# Editing a minibinder against an archaeal DUF2769 protein

The target is a DUF2769 domain-containing protein from Archaea, and the sequence used here may be a single domain of it. Its site combines a helical face with a neighboring proline-rich loop.

Target sequence: MPVDDTKENLAICMNYCGTCPSLPYPPQPMLFCARGKSPEIIVKKGCKCPACLVYARYKLKDLYFCDIGKAP

Starting minibinder, 82 residues: GFYFIRVDLKEGVKVKAKNVFTGTDPDKDYNVFKLFVKEKDAKKAIKKFKSHKGVESVRAIFIEDDLPEDLIVKNPFGIVIN

Predicted complex (target, then binder):
Amino acid sequence: MPVDDTKENLAICMNYCGTCPSLPYPPQPMLFCARGKSPEIIVKKGCKCPACLVYARYKLKDLYFCDIGKAP
Amino acid sequence: GFYFIRVDLKEGVKVKAKNVFTGTDPDKDYNVFKLFVKEKDAKKAIKKFKSHKGVESVRAIFIEDDLPEDLIVKNPFGIVIN
């Protein structure tokens, strides 16, 4: 389910992905599930997406949206 | 604009802050917190965090995008690292 690119969803996202051990540096575009994947190589060290309210609200199933990009 | 600051802490080090969202992964033993600060507060905050012996690394980047004001930490100097 596509994720809306809103300031509310960004704020929710950064409470979860913002402290994620796999968060890339630099962190842009942020809210990866709505905006697209990071241009950085992701070192997968765990994923906080399943605990995220955006994840639950949009019924997301994948992990590591920072690596795979927008939710379908 | 504002700064995104991510602080990675050494094993066993704790952080206490009312306006800072922290995250640990119990299975990964990562200690990390992040904050968004206004440009005027960033340099001193980064210097404070880098100088603390319990801090493993500090990464900071200026972000030109808008973010909701409630994400901005107004007093980064009130963050306690033990």

The starting design sets its strands against target M14 and the loop around Y25, P26 and P27, while its own loops reach target L10, A11, T19, M30 and K45. All structures and binding effects here are computed and would need testing at the bench. Each candidate is made from the current lead, initially the starting design, and compared with it. Edits always refer to binder residues.

## 1. K34A, I61W

Binder K34, on strand 3, grazes target G18, and I61, on strand 4, rests on target Y25 and P26. With both replaced, predicted binding is essentially unchanged, and the starting design stays the current lead.

W61 extends to target P27, while A34 has no steady partner. The binder shifts, gaining a hydrogen bond from N31 to the target T19 backbone but losing the F36 contact with target M14 and the A60 backbone bond to target Y25. These gains and losses may cancel.

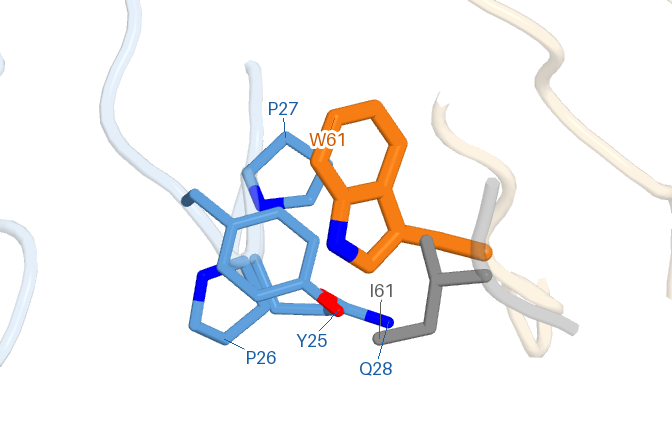
I61W beside target Y25, P26, P27 and Q28, with the old side chain gray, the new one orange and target residues blue. Each close-up shows one of several predicted models, with close polar atoms joined by dashes; the text follows the consensus of the predictions, so the two can differ.

## 2. Y30M, A60W, P68R, L71M

In the current lead, Y30 lies against target K45, the A60 backbone bonds to target Y25, P68 meets target A11, and L71 skims target N15. Predicted affinity decreases, and the edits are dropped.

The candidate cannot be placed reliably on the target, so no contacts explain the decline or single out an edit.

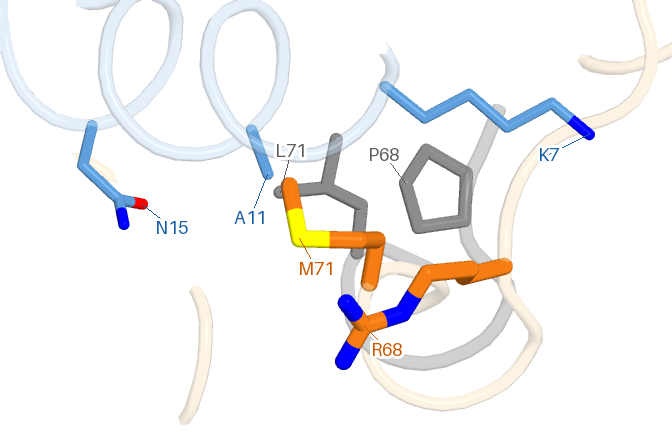
L71M and P68R, overlaid on the earlier pose, near target K7, A11 and N15.

## 3. V32Q, R59T, L71I

Binder V32 has no lasting contact, R59 leans on target Y25, and L71 sits at the edge of target N15. The combination is computed to be unfavorable and is set aside.

No dependable binding arrangement emerges. Threonine may be too short to cover target Y25 as arginine does, though that edit is not tested alone.

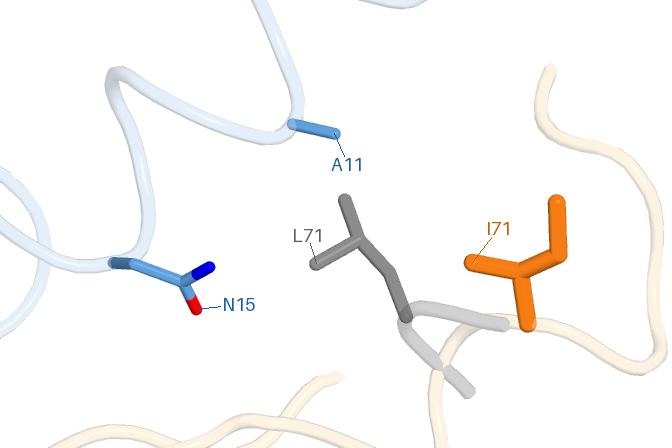
L71I, superimposed on the earlier pose, with target A11 and N15.

## 4. T22D, K28E, D66N, P68L

These edits all fall in binder loops. T22 brushes target T19, K28 has no steady partner, D66 lightly meets target K7 and L10, and P68 rests on target A11. This candidate is inferior by the score, leaving the current lead in place.

Its position on the target is uncertain, so the cause remains open.

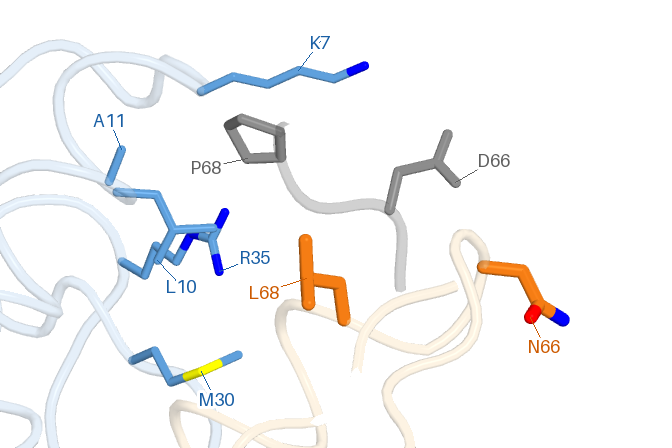
P68L and D66N, overlaid on the earlier pose, near target K7, L10 and A11.

## 5. T22H, V32N, K34I, I61F

Binder T22 and K34 only graze target T19 and G18, respectively. V32 makes no steady contact, and I61 covers target Y25 and P26. Predicted affinity increases, and this candidate becomes the current lead.

N32 hydrogen-bonds to the target T19 backbone, I34 settles over target G18 and T19, and F61 adds target P27. H22 remains marginal. The A60 backbone bond is lost, but unedited binder R6 now bonds to target Y25 and the G18 backbone. Isoleucine plausibly suits the surface that glycine leaves open, and aromatic rings often stack well on prolines, but the credit belongs to the group.

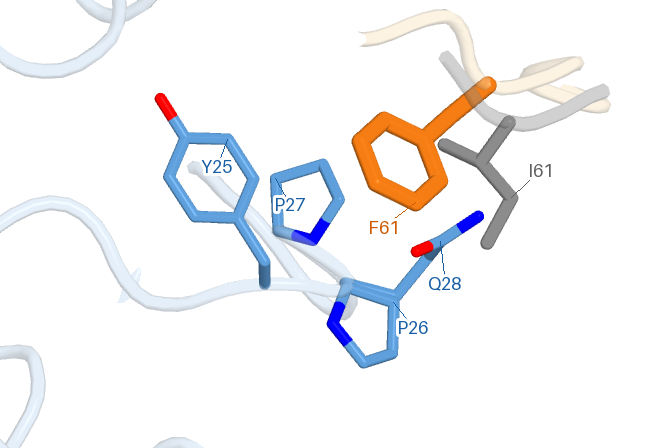
I61F with target Y25, P26, P27 and Q28.

## 6. I63L, D65E, D70Y

In the new current lead, I63 touches target Q28, D65 meets target L10 and forms a salt bridge with target R35, and D70 has no regular partner. Predicted binding is improved, and all three edits carry forward.

L63 reaches target M30 as well as Q28, and E65 pairs with both K7 and R35 of the target. Y70 only skims target K7 and E8. The extra methylene of glutamate probably lets its charge reach between the basic side chains.

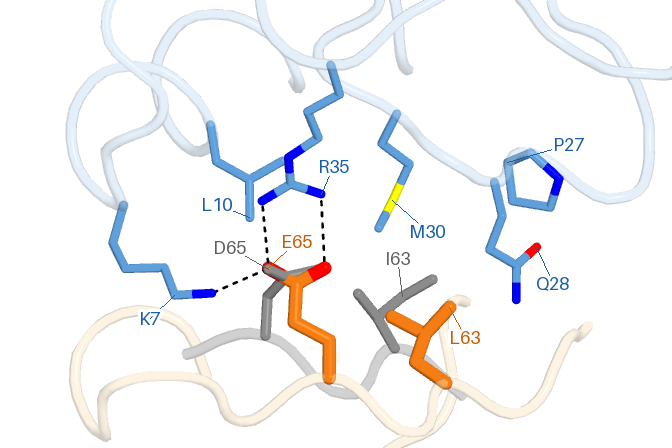
D65E and I63L among target K7, L10, Q28, M30 and R35.

## 7. H22M, I34A, E65D

Binder H22 now makes a backbone hydrogen bond to target N15, I34 covers target M14 and G18, and E65 bridges target K7 and R35. Predicted affinity falls, so the current lead stands.

Neither M22 nor A34 holds a contact. D65 returns to target L10 and R35 without K7, and binder L63 loses target M30. Reduced reach at positions 34 and 65 is a likely contributor.

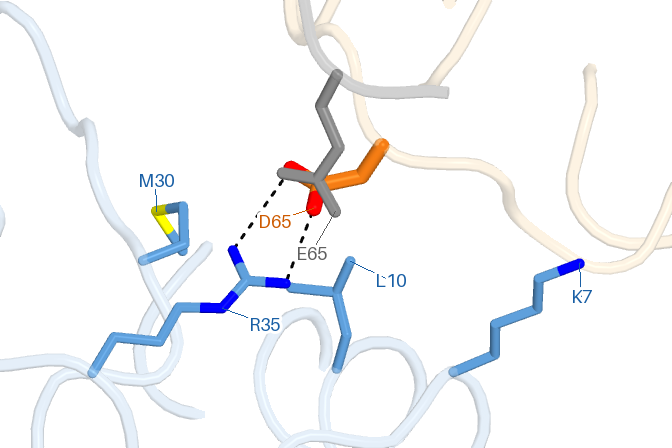
E65D with target K7, L10, M30 and R35.

## 8. D25A, Y30K, F36L, L63N

Binder D25 has no steady partner, Y30 lies along target K48, F36 meets target M14, and L63 spans target Q28 and M30. Predicted binding is sharply reduced, and the candidate is discarded.

L36 scarcely reaches target M14, N63 keeps only M30, K30 moves to target P21, and A25 grazes target A51. Binder N32 also loses its bond to the target T19 backbone. Thinner hydrophobic coverage may account for part of the drop.

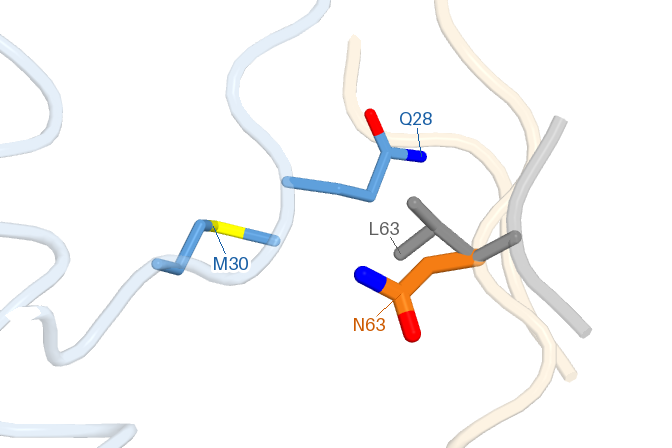
L63N beside target Q28 and M30.

## 9. R6W, E65R

From strand 1, binder R6 hydrogen-bonds to target Y25 and to the backbone of G18 and C20, while lying against T19 and Y25. E65 pairs with target K7 and R35. Replacing both is computed to be strongly unfavorable, and neither edit is kept.

No trustworthy complex results. Tryptophan probably cannot reproduce the spread of hydrogen-bond donors that arginine offers, and R65 would be expected to repel the basic target residues.

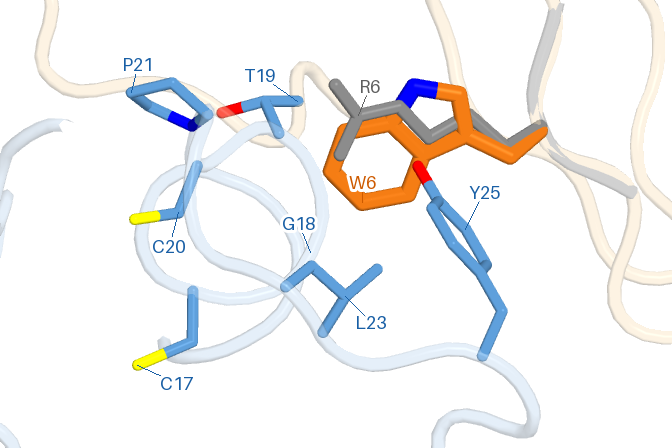
R6W, overlaid on the earlier pose, near target G18, T19, C20 and Y25.

## 10. F36Y, F61L, D66Y

Binder F36 rests on target M14, F61 covers target Y25 through P27, and D66 makes a backbone hydrogen bond to target K7. Predicted affinity falls steeply, and the current lead is retained.

L61 keeps the same partners, but Y66 loses target K7. Y36 gains a bond to the target G18 backbone, and the binder shifts. Its R6 gives up target G18 and C20 for the L23 backbone, ending near the like charge of target K45. The new hydroxyl may compete with R6, so that an added hydrogen bond costs a better network.

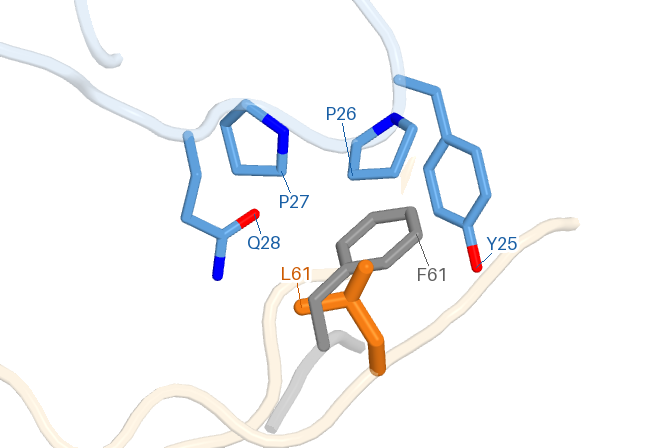
F61L against target Y25, P26, P27 and Q28.

## 11. R6K, D66E

Both edits preserve charge. R6 bonds to target G18, C20 and Y25, and D66 has its backbone bond to target K7. The candidate is far inferior by the score and is not adopted.

K6 retains only the bond to target Y25, and E66 touches target K7 without bonding. Binder N32 also loses target T19, and I34 loses target M14. This suggests that position 6 needs the flat, branched guanidinium group of arginine as well as its charge, although D66E may contribute.

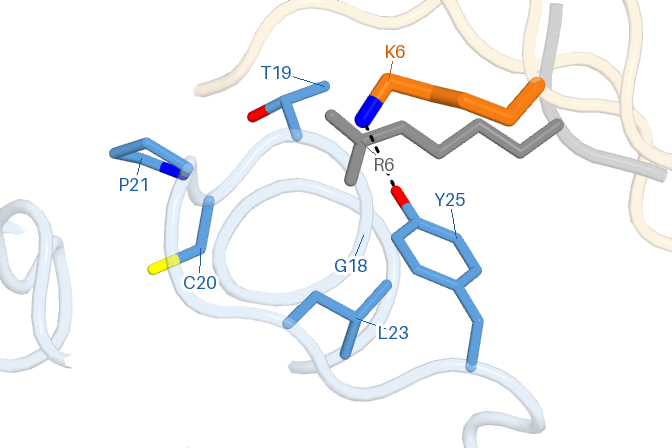
R6K with target G18, T19, C20 and Y25.

## 12. R6K, F62K, D66M

Binder R6 ties together target G18, C20 and Y25, while F62 and D66 make backbone bonds to target Q28 and K7, respectively. Predicted affinity decreases greatly, and the edits are dropped.

The modelled placement is too uncertain to read. Every candidate that replaces R6 fares much worse, which implicates the arginine, though each carries other edits.

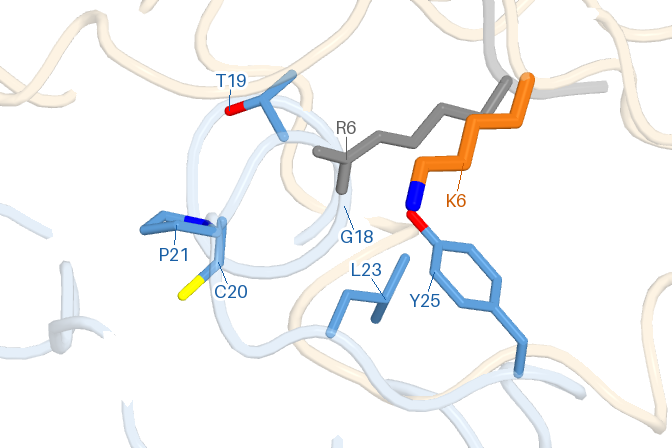
R6K, superimposed on the earlier pose, near target G18, C20 and Y25.

## 13. L63N, E65D

Binder L63 lies across target Q28 and M30, and E65 forms salt bridges with target K7 and R35. Predicted binding is reduced, so leucine and glutamate stay.

N63 makes only glancing contact with target M30. D65 again meets target L10 and R35 but misses K7. This loop appears to need both a nonpolar side chain and the longer acid, though their shares cannot be separated.

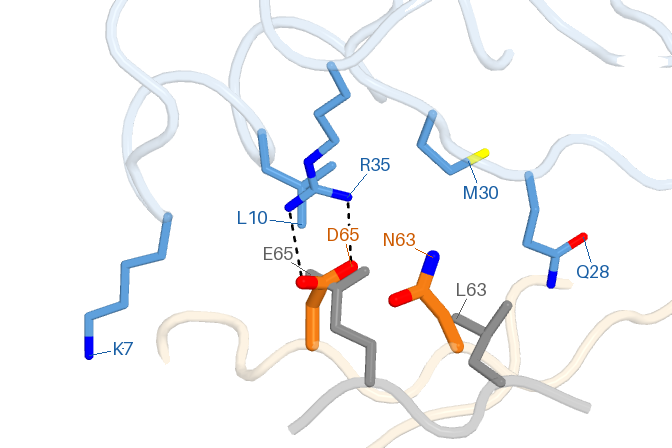
E65D and L63N among target K7, L10, Q28, M30 and R35.

## 14. F21Y, F36R, D66H

Binder F21 sits on target A11, M14 and N15, F36 also meets M14, and D66 makes its backbone bond to target K7. The set is computed to be unfavorable and goes no further.

Y21 keeps only target N15, and H66 just brushes K7. R36 stays on target M14 and bonds to N15, but binder F4 loses target L23 and P27, and I34 loses M14. The added polar groups seem to cost more in packing than they return.

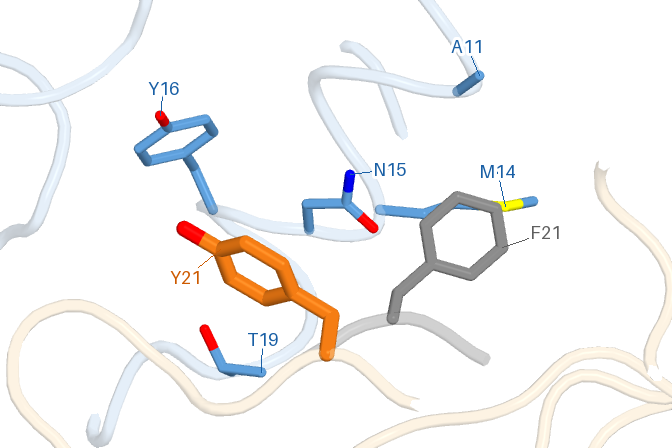
F21Y beside target A11, M14 and N15.

## 15. F4L, R59Y

Binder F4 nestles among target M14, L23 and P27, and R59 lies against target Y25. Predicted affinity falls by a wide margin, and the current lead holds.

The candidate finds no reliable placement. Leucine may underfill the hydrophobic patch, or a rigid tyrosine may fit poorly beside target Y25.

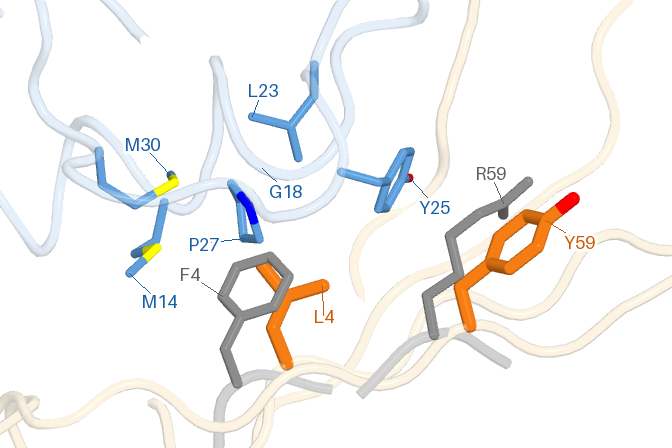
F4L and R59Y with target M14, L23, Y25 and P27.

## 16. T24W, Y30R, R59L, P68Q

Binder T24 skims target N15 and Y16, while Y30, R59 and P68 rest on target K48, Y25 and K7, respectively. Predicted binding is greatly reduced, and none of the edits survives.

There is no dependable structure to explain the loss. Crowding by W24 and repulsion between R30 and the target's lysines are both possibilities.

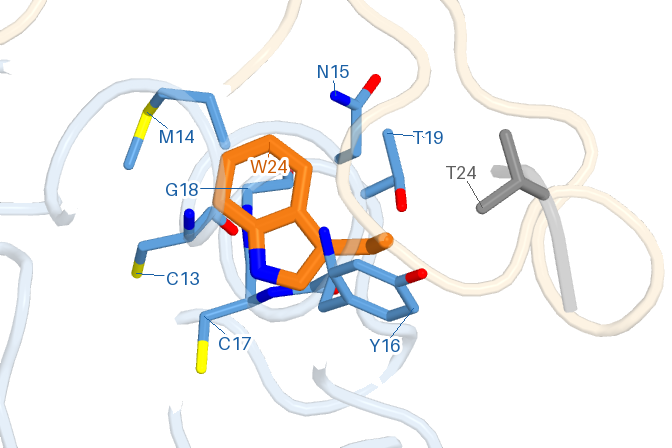
T24W, overlaid on the earlier pose, along target C13 through T19.

## 17. F62K, L71F

Binder F62 engages target Q28 through a backbone hydrogen bond, and L71 touches target A11. Predicted affinity rises, making this candidate the current lead.

K62 preserves the backbone bond, which needs no particular side chain. F71 spreads across target K7, L10 and A11, although binder F4 loses target M14. Wider coverage of the helix by the ring is the likelier source of the gain, but the edits are not tested separately.

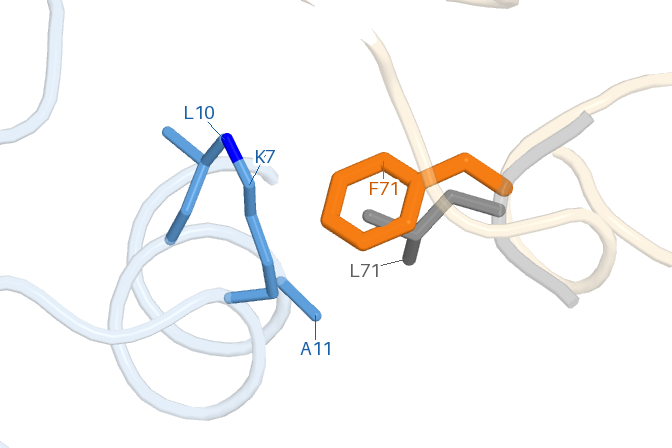
L71F beside target K7, L10 and A11.

## 18. I34V, R59K, F61D

Binder I34 covers target M14 and G18, R59 meets target Y25, and F61 lies over target Y25, P26 and P27. Predicted affinity decreases, and the edits are not taken up.

V34 no longer reaches target M14, while K59 keeps Y25. D61 stays by the prolines and bonds to target Q28, but neither it nor binder R6 now lies against Y25. The lost nonpolar contact probably outweighs the new hydrogen bond.

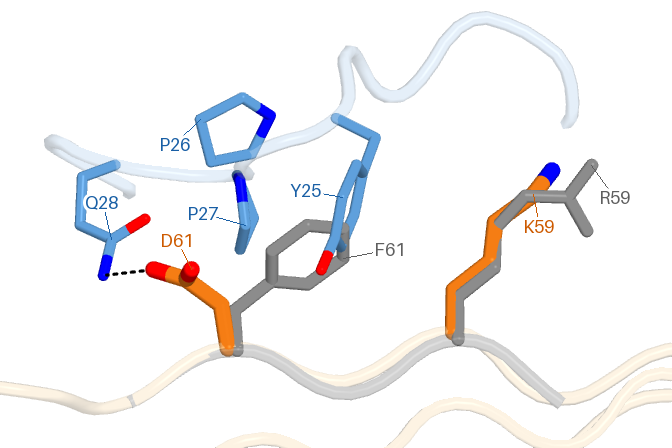
F61D and R59K with target Y25, P26, P27 and Q28.

## The final design and what the predictions favor

Candidate 17 is the best overall, with predicted binding far better than at the start and a confidently modelled interface. It carries T22H, V32N, K34I and I61F from candidate 5, I63L, D65E and D70Y from candidate 6, and its own F62K and L71F.

Final sequence: GFYFIRVDLKEGVKVKAKNVFHGTDPDKDYNNFILFVKEKDAKKAIKKFKSHKGVESVRAFKLEEDLPEYFIVKNPFGIVIN

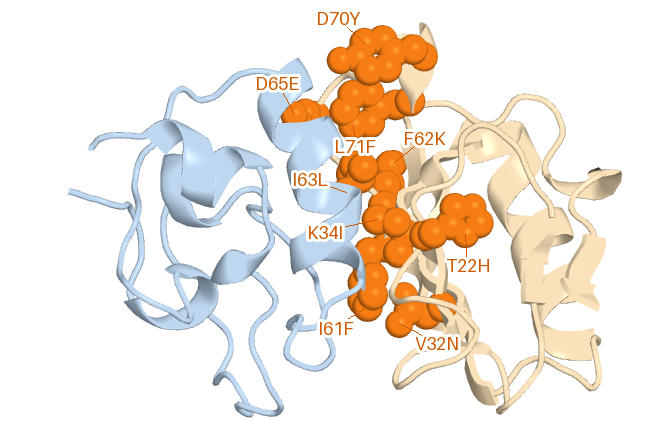
The whole final complex, with the target pale blue, the binder pale orange and side chains that differ from the start as orange spheres.

Because the edits come in groups, preferences at single positions are inferences. At the center of the site, the predictions favor hydrogen-bond donors for the target backbone from G18 to C20: arginine at binder position 6, which also engages target Y25, and asparagine at 32.

Around that center they favor sizable nonpolar side chains. Binder F4 and F61 cover the proline-rich loop, F21, I34 and F36 gather around target M14, L63 meets target Q28 and M30, and F71 lies on target K7, L10 and A11. Binder R59 flanks target Y25. At the edge, glutamate at 65 reaches both K7 and R35 of the target, while binder positions 22, 62 and 66 contribute backbone hydrogen bonds.

The predictions argue against replacing binder R6, even with lysine, and against shortening the acid at 65 or reversing its charge. They also disfavor making the hydrophobic contact residues smaller or more polar, even when the replacement gains a hydrogen bond.